The surface that the binder covered on its target, a bacterial phage-related protein, ran across several strands, the loops beside them and a short stretch of helix. It presented two tryptophans and a group of aliphatic side chains, interspersed with polar residues and backbone groups available for hydrogen bonding. All structures and binding outcomes described here were predicted computationally, and none was measured.

The target had the sequence: MTGAMSEWDAHFINELAEAEFEALPIDIRAKLTRALDLLRAKGITVLAMPLARHVEGKVWELRATGRDGIGRSLYVAASGRRLLILRSFIKKTQKTPRVEIEIALKRLSEVE

The starting design, a 63-residue minibinder, had the sequence: DYIMTGEELKKFNKFLAEAKRLAKEKGVSLDFVKGYEQQAKEADSFKSVVDIFALLKFLIKQQ

The binder met this surface through F32, Y36, Q39 and E42 on its second helix, and through D51, I52, L55, F58, L59 and Q62 on its third. Each mutant was made from the best design so far, termed the incumbent, and compared with it. Mutations were carried forward only when the mutant replaced the incumbent.

Q39L, in the binder's second helix, was far inferior to the starting design by the score. The glutamine had rested against target M49 and W60 while hydrogen bonding to the backbone of target A52. Leucine has similar bulk but cannot form that bond, which may explain why the mutant could not be placed confidently on the target.

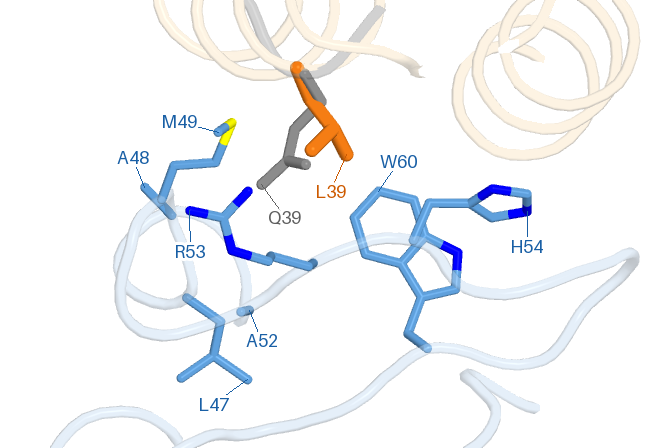
Q39L overlaid on the earlier design's pose, with the old side chain in gray, the new one in orange and target residues, including M49, A52 and W60, in blue. In every panel, a dashed line is a polar contact in that particular model; some don't hold up in repeat predictions, and the text doesn't count them.

Q39F also scored far below the incumbent, and its binding mode was uncertain. An aromatic ring might in principle suit target M49 and W60, but it too lacks the amide that reached A52. Together, the two substitutions suggested that nonpolar surface could not stand in for the hydrogen bond.

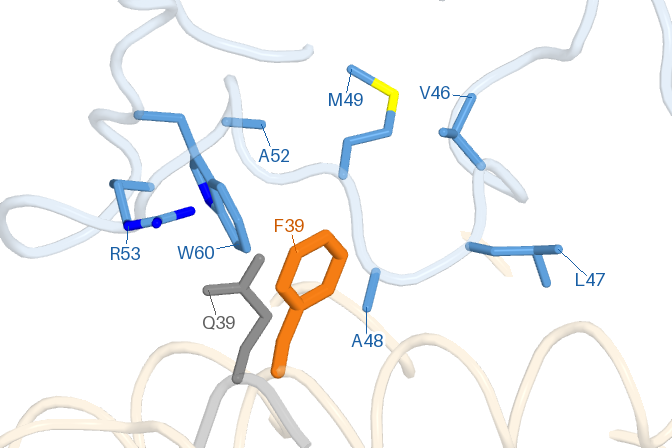
Q39F shown with target residues including M49, A52, R53 and W60.

The double mutant F32H/E42K was inferior by the score and had no reliable pose. Binder F32 had lain against target I44 and T45, and binder E42 against target M49. Histidine made the first site more polar and lysine reversed the charge of the second, but their effects could not be separated.

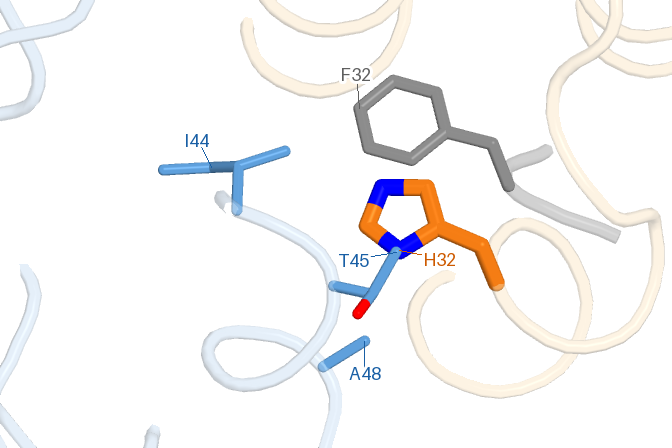
F32H beside target I44, T45 and A48.

E42I/I52K, which altered both interface helices, proved far inferior. In the incumbent, I52 sat against the rings of target H54 and W60, where a charged lysine would probably be costly to bury. This remained an inference, since the contact of binder E42 with target M49 was altered at the same time and no dependable complex emerged.

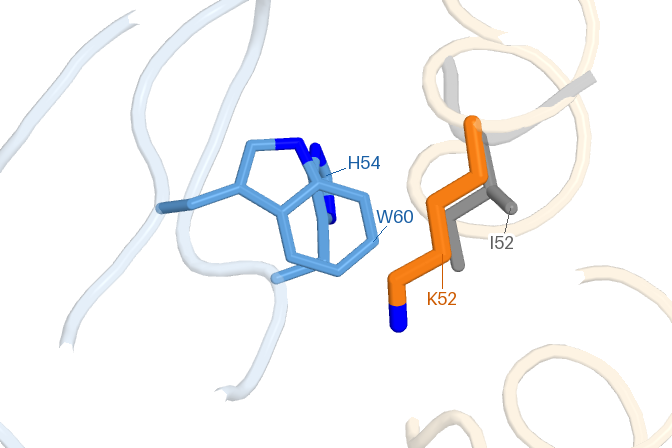
I52K superimposed on the earlier design's pose, next to target H54 and W60.

D51G, in the third helix, gave an inferior score and an ill-defined placement. The aspartate had touched target H54 and G57 and formed a hydrogen bond to the G57 backbone. Glycine removes the side chain and also tends to destabilize helices, and either effect could have contributed.

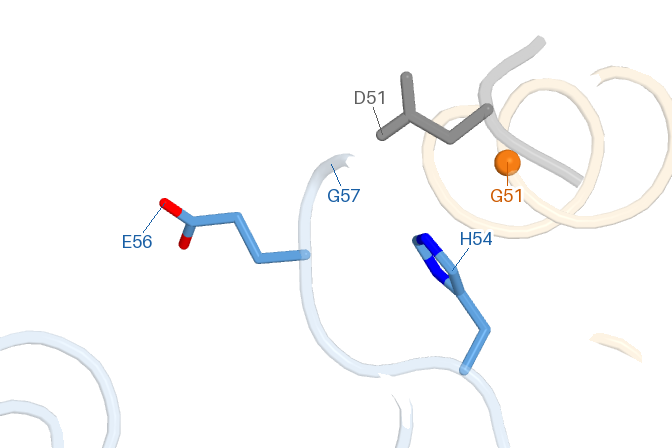
D51G with target H54, E56 and G57.

By the score, F58V was far inferior to the incumbent. The phenylalanine had extended from the third helix to target A78 and S79, where a strand gives way to a loop. Valine is shorter and less suited to a helix, so it plausibly left this patch uncovered, although the mutant's pose was too uncertain to show this.

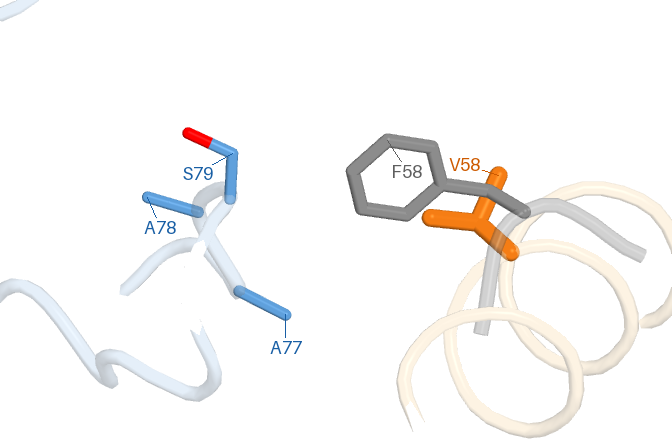
F58V near target A77, A78 and S79.

F32R was inferior by the score and yielded no trustworthy pose. It exchanged the ring that had covered target I44 and T45 for a flexible, charged side chain. A preference for nonpolar packing at this site would fit both this result and that of the earlier mutant containing F32H.

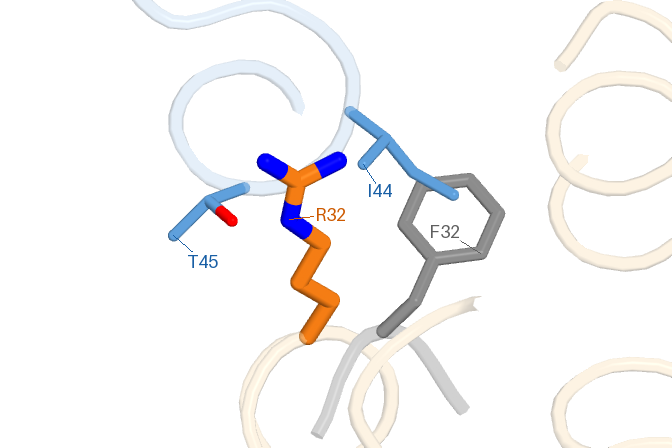
F32R alongside target I44 and T45.

L59W, late in the third helix, produced a greatly inferior score. The leucine had fitted against target W8 and I44. Tryptophan is also hydrophobic but much larger, so crowding was a likely cause, though the prediction did not settle on an arrangement in which to check it.

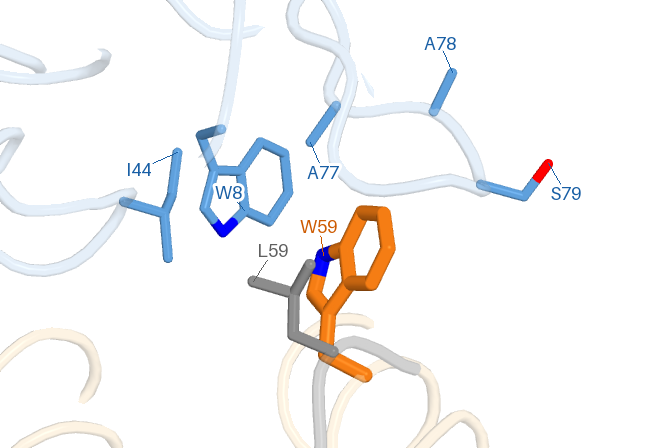
L59W among target W8, I44, A77, A78 and S79.

With E42W, the design was inferior to the incumbent. The glutamate's only contact had been with target M49, and although methionine often pairs well with aromatic rings, the mutant was not docked with confidence. That single contact did not explain the result.

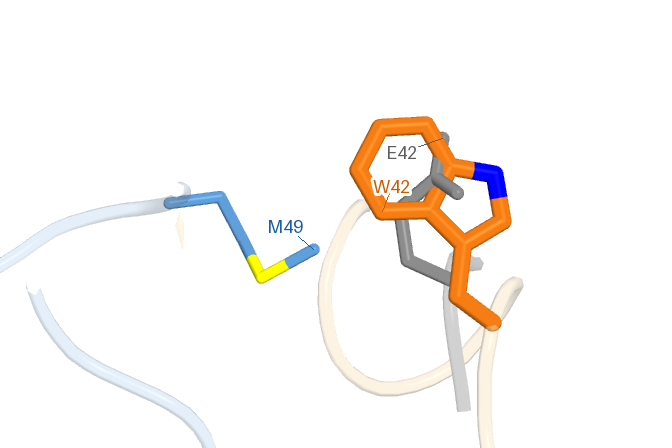
E42W next to target M49.

Y36V/D51Q likewise ranked as inferior, with its position on the target in doubt. Binder Y36 had leaned on target W60, which valine would struggle to reach, while glutamine lengthened and neutralized the side chain that had bonded to the backbone of target G57. Either mutation, or both, could have been responsible.

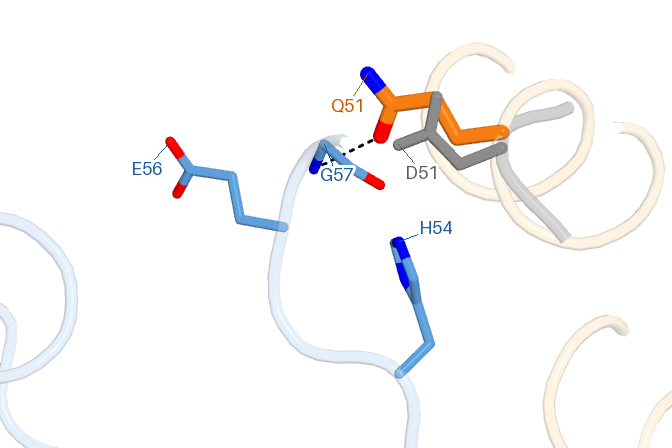
D51Q in the vicinity of target H54, E56 and G57.

E42R/D51Y was far superior by the score and became the incumbent. Binder R42 gave up the contact with target M49 and found no lasting partner. Binder Y51 lay against target G57, without the aspartate's hydrogen bond or its contact with target H54. Because glycine leaves the backbone exposed, it can offer a close seat to a flat ring. The pair also removed two negative charges and added a positive one, however, and this comparison could not assign the gain to either mutation.

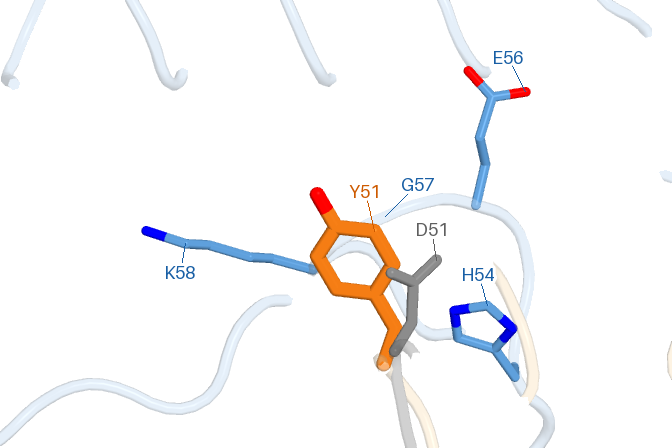
D51Y with target H54, E56, G57 and K58.

L59I, made in this new background, was far inferior by the score. The leucine had reached target W8, I44 and L47, whereas isoleucine retained only I44. The losses extended to the second helix, where binder F32 parted from target I44 and A48, and binder Y36 lost its hydrogen bond to the backbone of target L47. Moving the side-chain branch closer to the backbone apparently changed how both helices were seated.

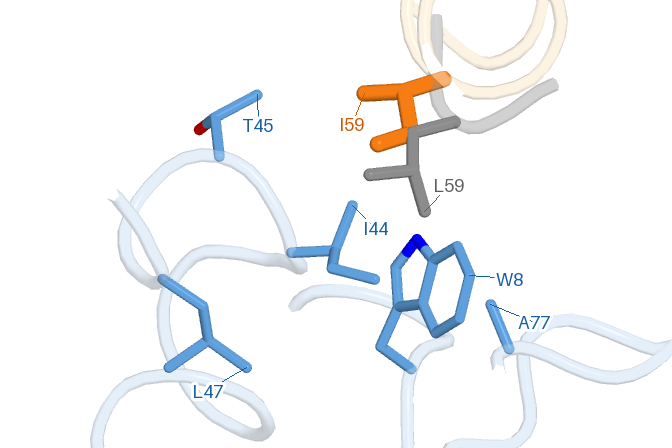
L59I shown with target W8, I44, T45, L47 and A77.

The score for Y36R was far inferior to that of the incumbent, and no convincing pose was found. The tyrosine had both contacted target W60 and bonded to the backbone of target L47. Arginine can donate hydrogen bonds but, like the valine tried earlier, lacks the aromatic ring that probably suited this site.

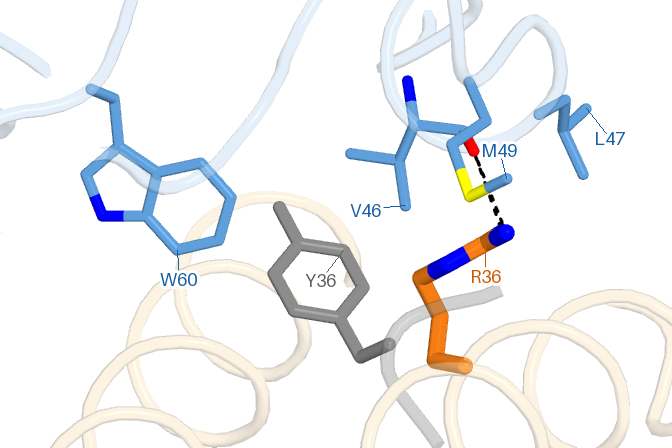
Y36R near target V46, L47, M49 and W60.

Y51F was far inferior by the score, although it removed only a hydroxyl group. The tyrosine had rested on target G57 with no hydrogen bond to the target identified, yet phenylalanine left the complex poorly defined. The hydroxyl therefore seemed to matter, for a reason that the contacts did not reveal.

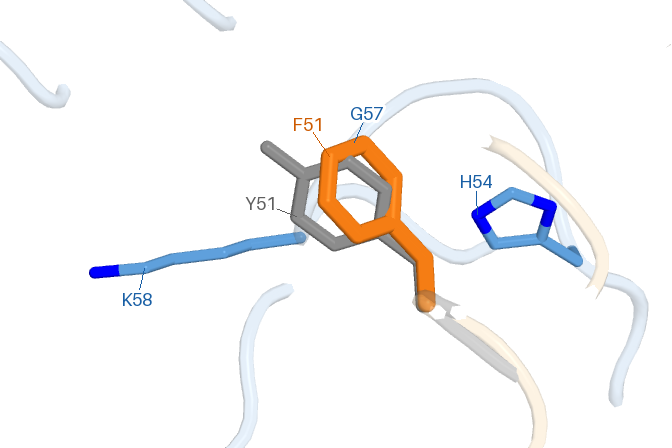
Y51F laid over the earlier design's pose, with target H54, G57 and K58.

G35S, in the second helix, was superior by the score and was carried forward with E42R/D51Y. The glycine had only grazed target M49, whereas serine met target A48 and formed a hydrogen bond to the M49 backbone. A small polar side chain appeared to bridge the gap to this loop, and replacing glycine may also have steadied the helix.

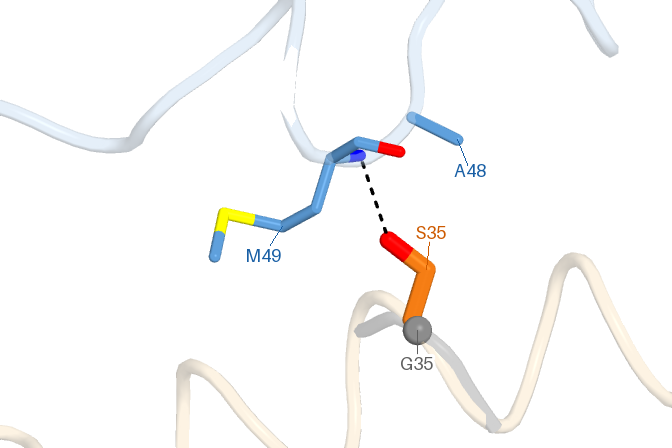
G35S beside target A48 and M49.

Against the updated incumbent, L59K was greatly inferior and could not be positioned reliably. It put a charge where leucine had occupied the hydrophobic patch formed by target W8, I44 and L47. Taken with the tryptophan and isoleucine results, this implied that the site selected for size and shape as well as nonpolar character.

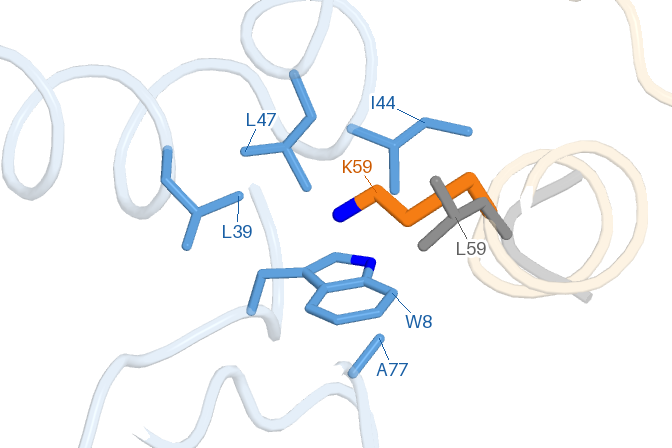
L59K overlaid on the earlier design's pose, among target W8, L39, I44, L47 and A77.

Y51G gave a far inferior score. In this incumbent the tyrosine had covered target G57 and K58, while glycine kept only a marginal contact with G57. The loss of ring packing, perhaps compounded by a more flexible helix, was the likely cause.

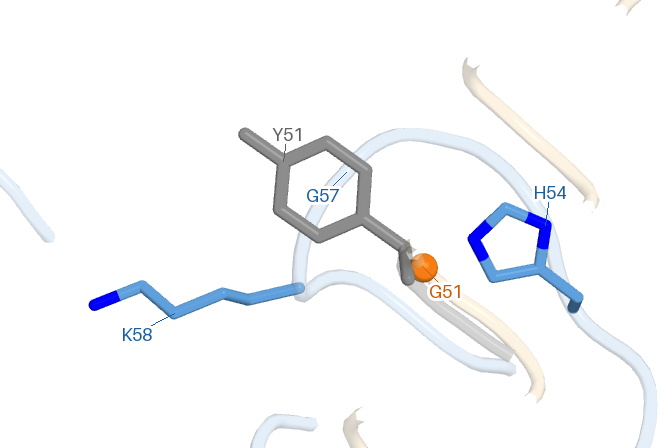
Y51G alongside target H54, G57 and K58.

L55H, in the third helix, was superior by the score and replaced the incumbent. Leucine had made only nonpolar contact with target W60, and histidine preserved the packing while adding a hydrogen bond to that residue. Elsewhere, binder F32 gained contact with target L47, and binder Q62 formed new hydrogen bonds to the backbone of target A78 and G80. The imidazole probably suited tryptophan by offering both a flat face and a polar partner, though the more distant gains may have contributed too.

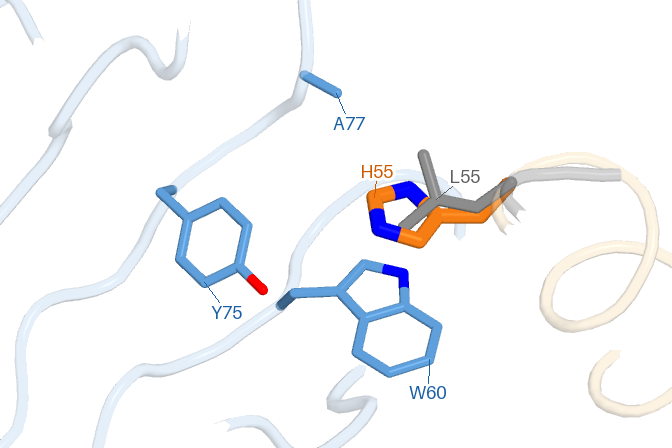
L55H with target W60, Y75 and A77.

The best design overall thus carried G35S/E42R/D51Y/L55H. It was far superior to the starting design by the score, and its interface was predicted with confidence.

Its sequence was: DYIMTGEELKKFNKFLAEAKRLAKEKGVSLDFVKSYEQQAKRADSFKSVVYIFAHLKFLIKQQ

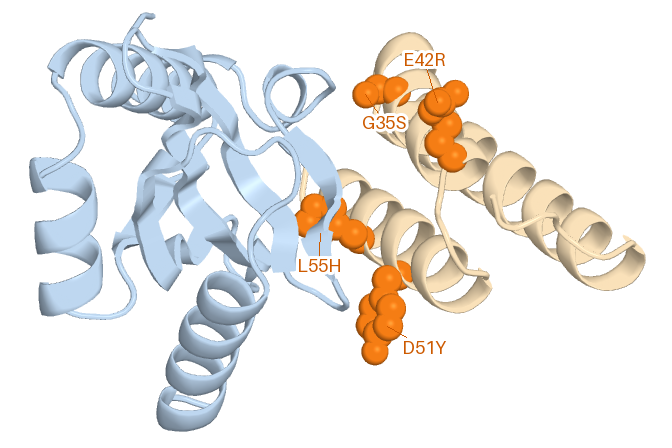
The whole final complex, with the target in pale blue, the binder in pale orange and the side chains that differ from the start as orange spheres.

The predictions favored a binder that surrounded target W60 and covered the hydrophobic patch at target W8, I44 and L47. Binder Y36, Q39, I52 and H55 all converged on W60, with a hydrogen-bonding histidine preferred to leucine at position 55. The patch was best served by leucine at binder position 59, accompanied by phenylalanine at 32, against target I44, T45, L47 and A48, and at 58, against target A77 and A78. Over target G57, binder position 51 called for tyrosine, hydroxyl included. Arginine at 42 was retained without a persistent target contact, and its own contribution was never isolated.

Around this packing, the predictions favored side chains that hydrogen bonded to the target's backbone: a small serine at 35 for M49, tyrosine at 36 for L47, and glutamine at 39 for A52 and H54. Binder Q62 and Q63 added further bonds in the final model, although neither was varied. Predicted binding suffered with hydrophobic replacements for Q39, arginine at 32 or 36, tryptophan at 42, glycine or phenylalanine at 51, valine at 58, and a bulkier, β-branched or charged residue at 59, making these the changes to avoid against this surface.